# Mutating a minibinder against LptE

The target was the LPS-assembly lipoprotein LptE from Sideroxyarcus emersonii.

Target sequence: MTNLARLLLLAATLSLAACGFHMRGSLASDYTFAFKSLYLKAPGETSFVAQLRRQIKAYKIPIAASPDQADVILEVVSEQPSKQILSLNSLGRVQEYQLFYRVSIRAYDNNQVDWLPADKIILSRILPYDDTQILADMQQEAMLNADMVRDAVSQAVRRLYKAKPSAPTEQ

Starting binder sequence: ESRMEKLIKMFEELMKHIAEHGPNSEEAKQMMKDFITFFVQMMQDDYGFSSEQTQKMLEILVKMLKELISQ

This is the structural model for those sequences.
Amino acid sequence: MTNLARLLLLAATLSLAACGFHMRGSLASDYTFAFKSLYLKAPGETSFVAQLRRQIKAYKIPIAASPDQADVILEVVSEQPSKQILSLNSLGRVQEYQLFYRVSIRAYDNNQVDWLPADKIILSRILPYDDTQILADMQQEAMLNADMVRDAVSQAVRRLYKAKPSAPTEQ
Amino acid sequence: ESRMEKLIKMFEELMKHIAEHGPNSEEAKQMMKDFITFFVQMMQDDYGFSSEQTQKMLEILVKMLKELISQ
Repeated sequence: MTNLARLLLLAATLSLAACGFHMRGSLASDYTFAFKSLYLKAPGETSFVAQLRRQIKAYKIPIAASPDQADVILEVVSEQPSKQILSLNSLGRVQEYQLFYRVSIRAYDNNQVDWLPADKIILSRILPYDDTQILADMQQEAMLNADMVRDAVSQAVRRLYKAKPSAPTEQ
Repeated sequence: ESRMEKLIKMFEELMKHIAEHGPNSEEAKQMMKDFITFFVQMMQDDYGFSSEQTQKMLEILVKMLKELISQ
């Protein structure tokens, strides 16, 4: 085994040891949701979808195997990360990027009643950039993107908590 | 293949590339970005670490990368 493989095993071991202290990190809140089960419809298993699924499970909401078995269908309509130049320094090099994360969700039931109309969660962060410190830039960019995904999940859950069926058409 | 096994493979491929071509190629930079991004996602998606905990682990990982590259 190489010295590189030994150092990777040490890093992995340290990461796993730290995991044990945080496994109680589900701050279970007894939010009262207006529905009892949910089907999560998404085009793929992204970080947003994975974390959203985790949060839904933490609130003890069963995730149905098919839309037919769910009270509500939560659809992730789109996810759009982007990055654009925000500013240049006096040498014409990038000084700051602006990072964006846009996600659209909606919720409806099997009777085609809307519970949450399609709505966008739009987040941004500023990434200070220094082309002489590439690893530090990569570290900060990864953390800012992950923070936006976490924030987007939190906002999605809050909207889901407030979700209610549209006014009934018959009484 | 587990997410941990994929991370280890990404690290091995990165280190092999750096040994053969140096750390300053555009390919090496993209491999470092992919590795760091995947690590952050794995910590938060699979293990549920907070941003503060993930940042502390990432700082350690990046410090180790810098030391390995400088050798």

Every complex described here was modeled, so both the structures and the binding outcomes are predictions, not measurements.

1. With I36V/Q44L, predicted binding weakened sharply. In the parent, I36 on binder helix 2 rested against target M138, and Q44 hydrogen-bonded to target R150. Valine shortened the first side chain and leucine removed the polar tip of the second. Either loss could have mattered, but the mutant could not be placed reliably on the target.

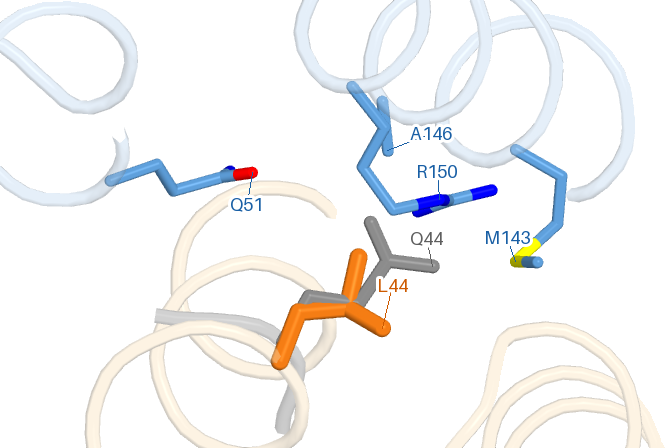
Q44L near target Q51, M143, A146 and R150, with the old side chain in gray, the new one in orange and target residues in blue. Throughout, dashed lines are the polar contacts of just the one model drawn; a bond that most other predictions lack is treated as absent in the text.

2. The call for M57E/L58A was that predicted binding was far down. Binder M57 had no stable contact, but its helix 3 neighbor L58 lay against target Q139 and M143. No dependable binding arrangement emerged. Alanine may have left a hydrophobic gap, though the new charge at 57 could also have contributed.

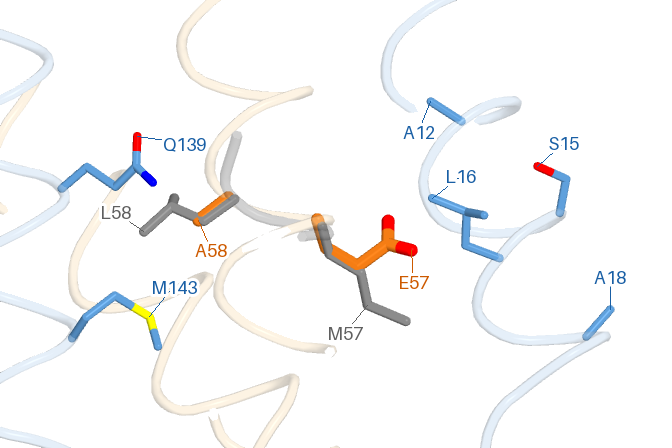
L58A and M57E with target A12, S15, L16, A18, Q139 and M143.

3. The G48V/V62L change seemed to hurt modeled binding badly. Binder G48, in a loop, had made a backbone hydrogen bond to target H22, while V62 touched target Q139. The mutant's placement was uncertain. Glycine allows backbone shapes that valine resists, so loop strain was one possible cause, and crowding by the larger leucine another.

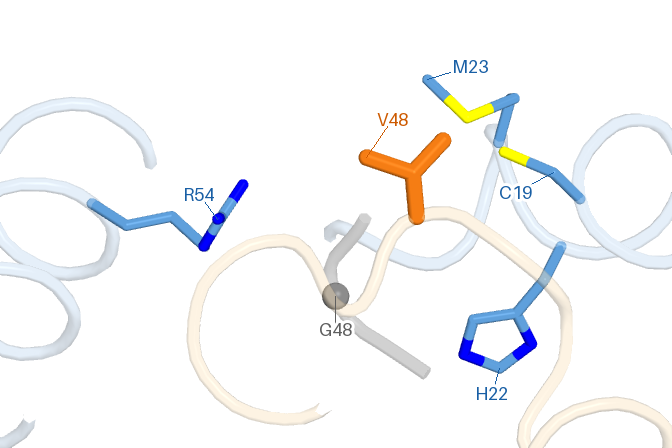
G48V laid onto the parent's pose, near target C19, H22, M23 and R54.

4. Next came V62A/L68F, and the prediction was much reduced binding. Alanine trimmed the binder side chain that met target Q139, while phenylalanine added bulk at a position with no consistent target contact. Without a trustworthy model of the complex, neither effect could be traced. The starting design remained the parent.

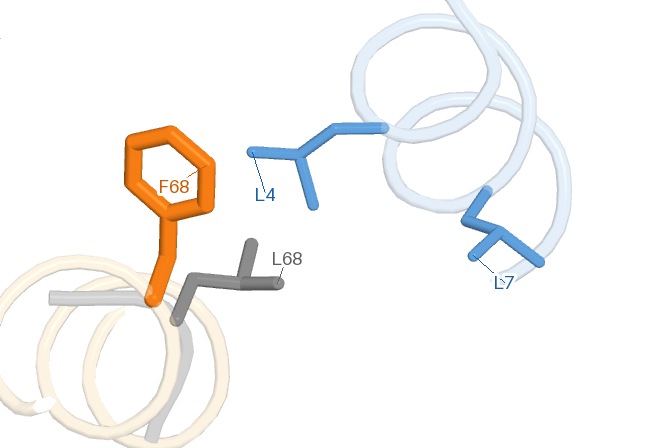
L68F with target L4 and L7.

5. Q44I/F49L was expected to strengthen the complex. Binder position 44 traded its hydrogen bond to target R150 for a backbone hydrogen bond to target R54. In the binder's loop, position 49 lost its backbone bond to R150 and only grazed target F21, while binder L65 gained contact with target L135. The pair may have let the helices settle more favorably, and this mutant became the parent.

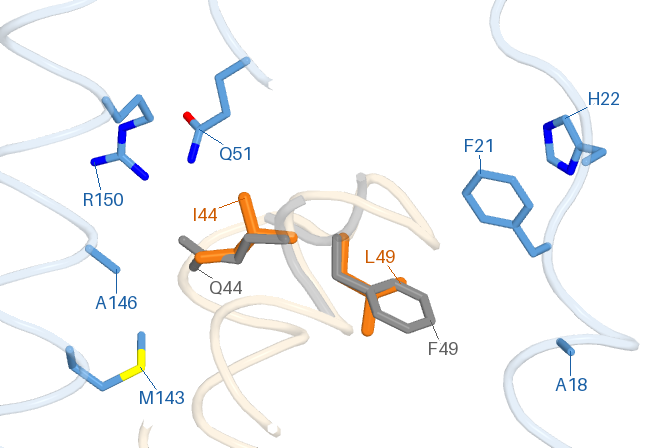
Q44I and F49L among target A18, F21, H22, Q51, M143, A146 and R150.

6. Y47W/K66Y was flagged for a large predicted affinity loss. Binder Y47 had leaned on target A18, whereas tryptophan met target L16 and the binder shifted. Position 66 still reached target L135, but binder L65 no longer did. A new contact between binder L49 and target L16 apparently did not make up for the rearrangement.

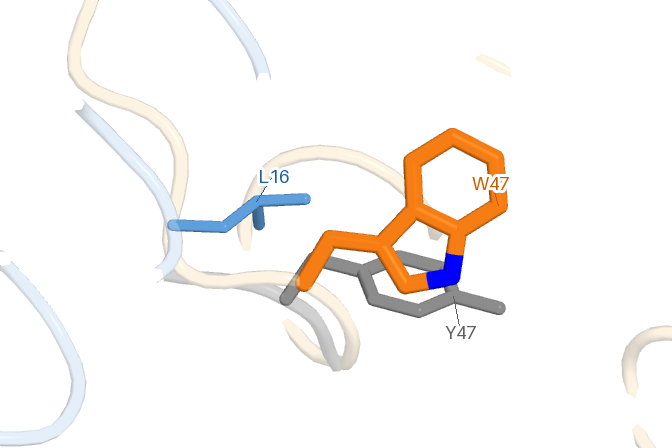
Y47W beside target L16, with the old binder laid onto the new pose.

7. With L7I/Q55R, computed binding fell steeply. Binder L7 had only brushed target L14, while binder Q55 sat against target M143. A long, charged arginine might have suited that methionine poorly, but the mutant gave no reliable complex in which to check the idea.

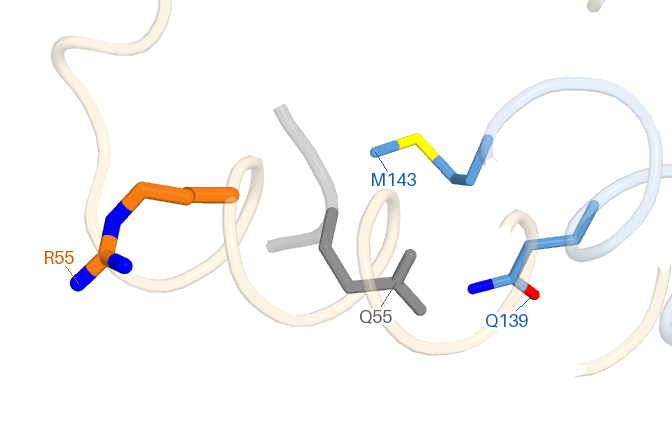
Q55R laid onto the parent's pose, beside target Q139 and M143.

8. For F35L/F39Y, the call was a large drop in predicted binding, with no convincing placement. Binder F35 had made glancing contact with target L10, and F39 had rested on target L14. Tyrosine added a hydroxyl at that hydrophobic contact, which could have been costly if it was buried without a hydrogen-bond partner.

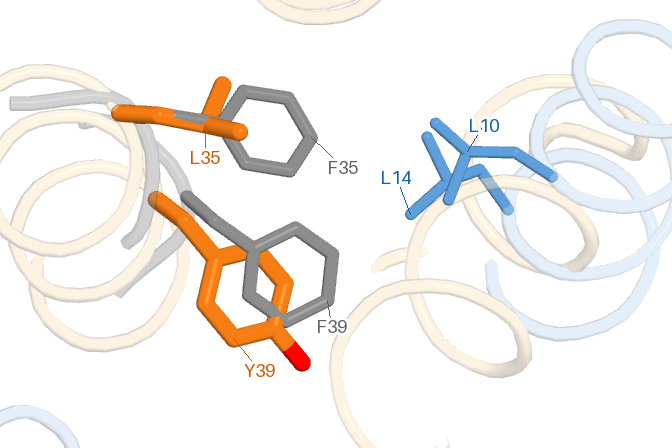
F39Y and F35L laid onto the parent's pose, near target L10 and L14.

9. The I36L/I44Y change appeared to do serious harm to modeled binding. In the parent, I36 contacted target M138 and I44 made a backbone bond to target R54. Leucine changed the branching at one site and tyrosine put a large ring at the other. Poor shape matching was plausible, although the complex was too uncertain to show it.

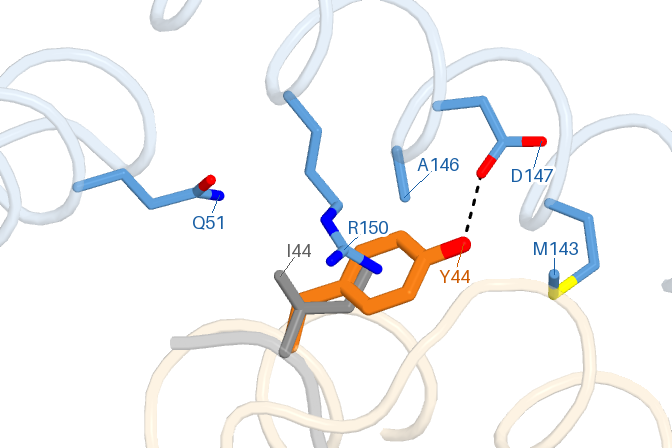
I44Y with target Q51, M143, A146, D147 and R150.

10. I44F/M64A followed, with a prediction of reduced binding. Phenylalanine kept the backbone bond to target R54 and added packing against target A146 and R150, and binder L49 gained a backbone bond to R150. However, binder position 64 went from lying against target L10 to skimming target L7, and binder L65 left target L135. Those hydrophobic losses may have outweighed the gains.

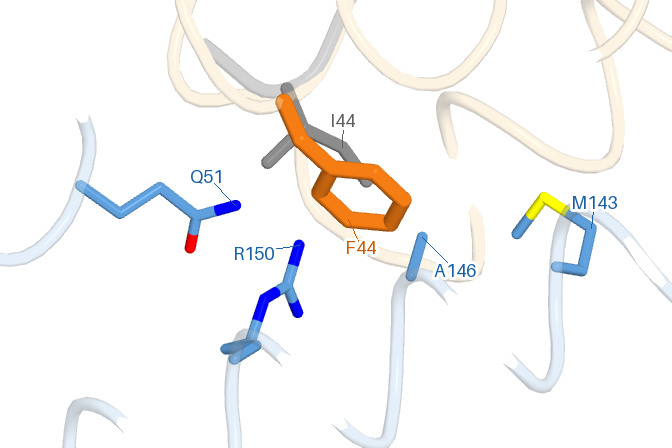
I44F near target Q51, M143, A146 and R150.

11. D45A/S51D was expected to weaken the complex greatly. Alanine kept the backbone bond to target R54 but lost the hydrogen bonds from binder D45 to target S47 and Q51. At binder position 51, aspartate replaced a hydrogen bond to target R150 with a salt bridge, yet also sat near the negative target D147. Binder L65 lost target L135 as well. Both the missing bonds and charge repulsion could have contributed.

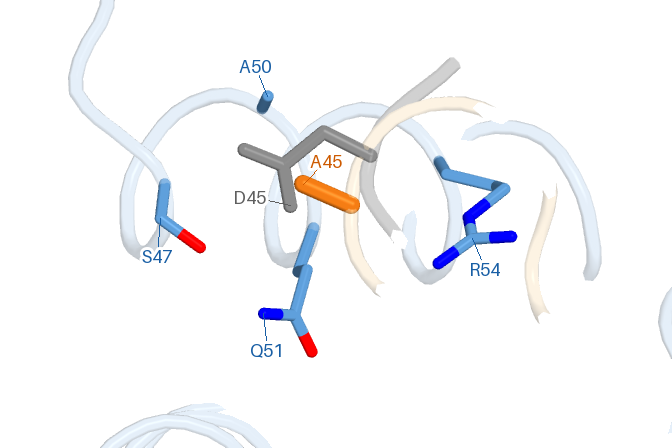
D45A with target S47, A50, Q51 and R54.

12. M15E/Q41E was flagged for a predicted affinity gain. Binder position 15 exchanged a faint contact with target N3 for one with target M1, and position 41 stayed against target S47, so the local contacts did not explain the result. Elsewhere, binder M64 gained packing against target L7, and binder I69 against target L135. Both mutations were carried forward.

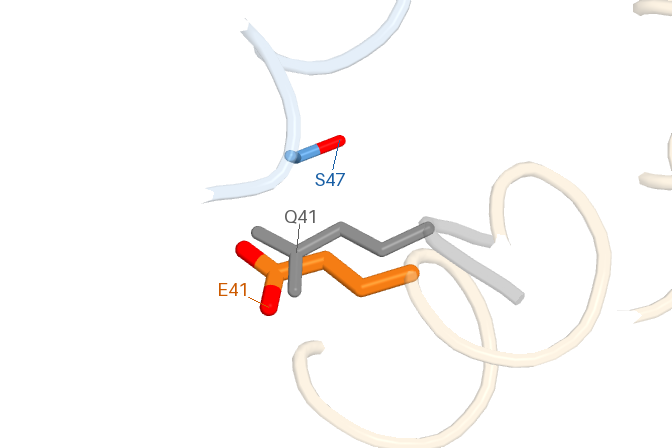
Q41E beside target S47.

13. With E12D/S51L, predicted binding improved. Binder position 12 stayed peripheral, brushing target M1 instead of L4. Binder S51 had only grazed target M143 and R150 in this parent, but leucine nestled against target M143, A146, D147 and R150. It probably suited the nonpolar surface there, which includes the carbon stems of the charged residues, though its effect was not isolated. Binder M43 and Y47 also reached target A11, and binder F39 met target L7 as M64 left it. This mutant became the parent.

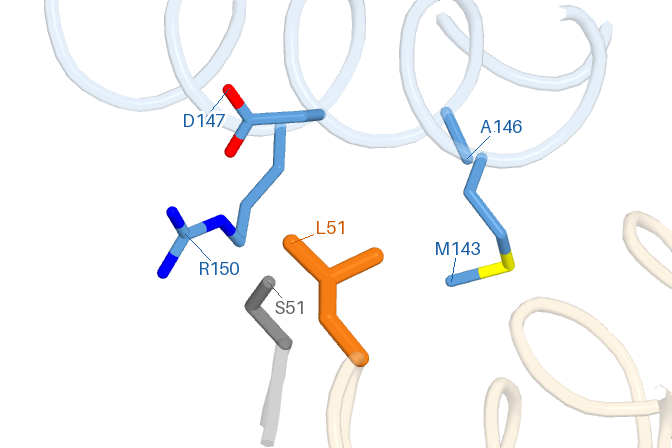
S51L with target M143, A146, D147 and R150.

14. The call on I44F/L49A was that computed binding was sharply down. Phenylalanine kept the backbone bond to target R54 but packed against target A146 and R150 in place of Q51. Binder L49 had covered target L14 and S15, whereas alanine scarcely reached target F21 and R150. The binder shifted and its helix 1 contacts were reshuffled, perhaps because of extra bulk at 44, too little at 49, or both.

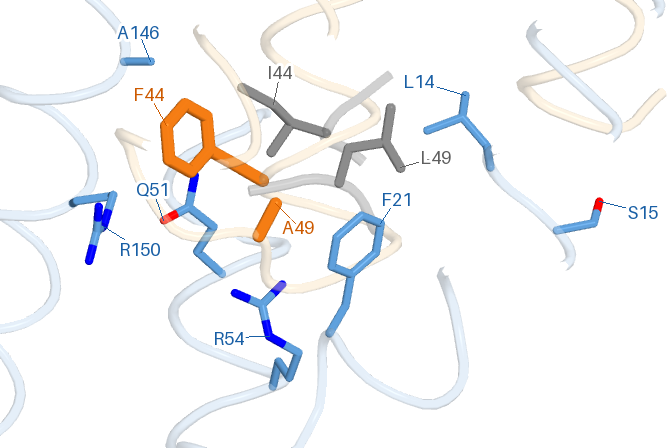
I44F and L49A among target L14, S15, F21, Q51, R54, A146 and R150.

15. The M57A/E59N change seemed to do little to predicted binding. Binder M57 had spanned target L7, L10, A11 and L14, and alanine kept only a light touch on L14. Binder L7, F11 and F39 lost packing too. Meanwhile, asparagine at 59 turned a marginal contact with target Q139 into a hydrogen bond, possibly offsetting the losses. The parent was kept.

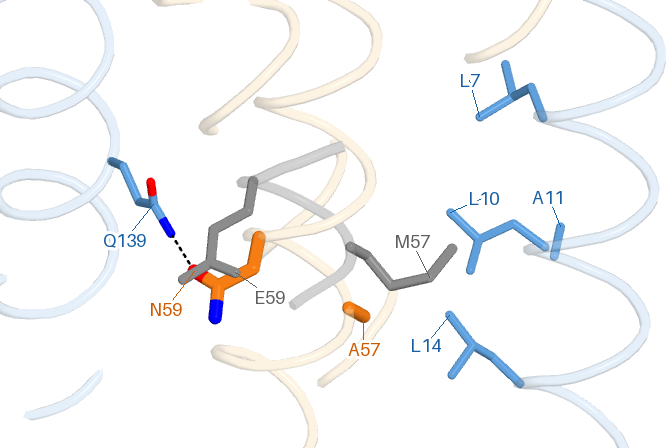
M57A and E59N with target L7, L10, A11, L14 and Q139.

16. For K33R/E41Q, the prediction was essentially unchanged binding. Binder K33 had formed a salt bridge with target E141 while sitting near the positive target K83. Arginine lost both the attraction and the repulsion, which may have canceled out, and stayed against target M138. Binder position 41 touched target S47 either way, suggesting that its charge was dispensable. Neither mutation was adopted.

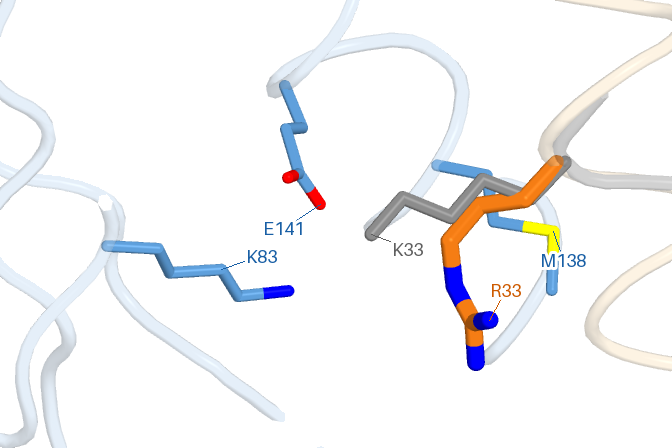
K33R near target K83, M138 and E141.

17. K33Q/F39H was expected to weaken the complex. Like arginine, glutamine kept contact with target M138 without the salt bridge, so that loss alone was an unlikely explanation. Binder position 39 moved from target L7 to L10, the pose shifted, and binder L7, F11 and M43 lost packing, though new contacts formed elsewhere. The more polar histidine may have been a poor match for this leucine-rich surface.

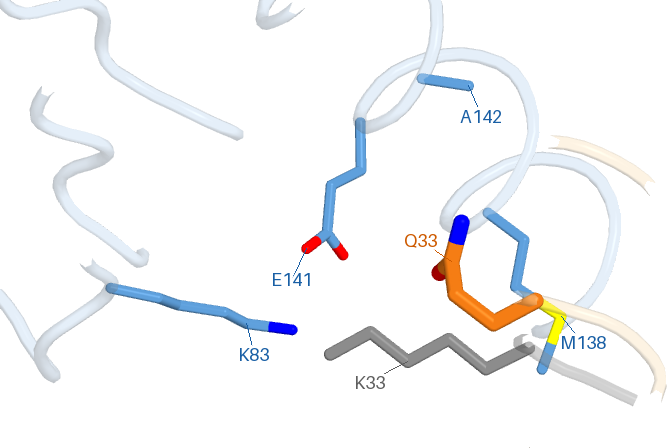
K33Q with target K83, M138, E141 and A142.

18. F35L/L49F was flagged as making little difference to predicted affinity. Binder position 35 lost its faint contact with target L4, while position 49 moved from target L14 and S15 to L16, A17 and F21 as the pose shifted. New hydrophobic contacts may have balanced those lost. Tolerance of F35L here also hinted that F39Y was the larger problem in mutant 8, although the parents differed. The parent stayed as it was.

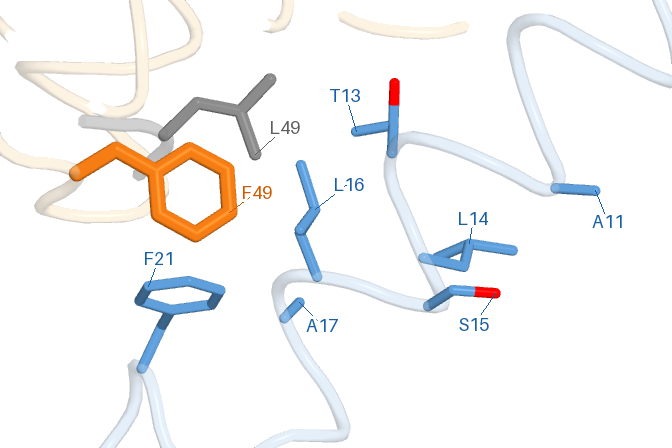
L49F among target A11, T13, L14, S15, L16, A17 and F21.

The best design was mutant 13, which carried E12D/M15E/Q41E/Q44I/F49L/S51L. It was predicted to bind far better than the starting design, and its interface was modeled with confidence.

Final binder sequence: ESRMEKLIKMFDELEKHIAEHGPNSEEAKQMMKDFITFFVEMMIDDYGLSLEQTQKMLEILVKMLKELISQ

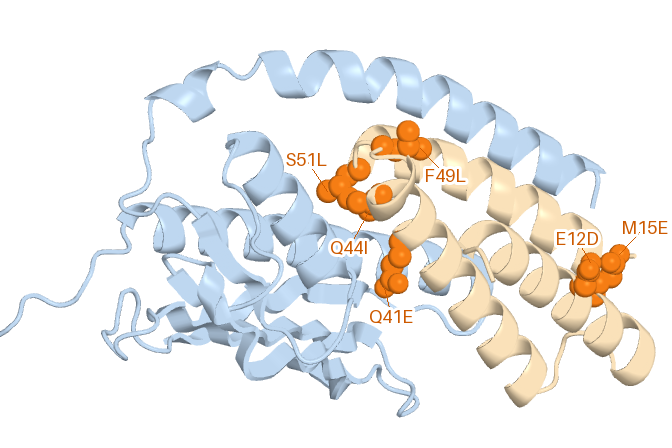
The final complex, with the target in pale blue, the binder in pale orange and side chains that differ from the start as orange spheres.

The predictions favored hydrophobic coverage of two target surfaces. Along target L135 to R150, binder M32, I36, V40, L51, L58, V62, L65 and I69 supplied nonpolar side chains. Along the target's N-terminal helix, binder F39, M43, Y47, L49 and M57 packed alongside helix 1. Leucine or phenylalanine served at 49, and M57 could be trimmed when paired with E59N. At a more polar patch, the favored binder had aspartate at 45, hydrogen-bonding to target S47 and Q51, and isoleucine at 44, with both making backbone bonds to target R54. The salt bridge at binder position 33 and the charge at 41 appeared optional.

Because mutations came in pairs, what to avoid was an inference. The predictions disfavored binders with aromatic rings at 44, more polar rings at 39, larger side chains at 47 or 55, aspartate at 51, alanine at 45, 49, 58 or 64, or replacements for I36, G48 or V62. They favored keeping that hydrophobic core of contacts and the glycine loop intact, with a leucine at 51 against target M143, A146, D147 and R150.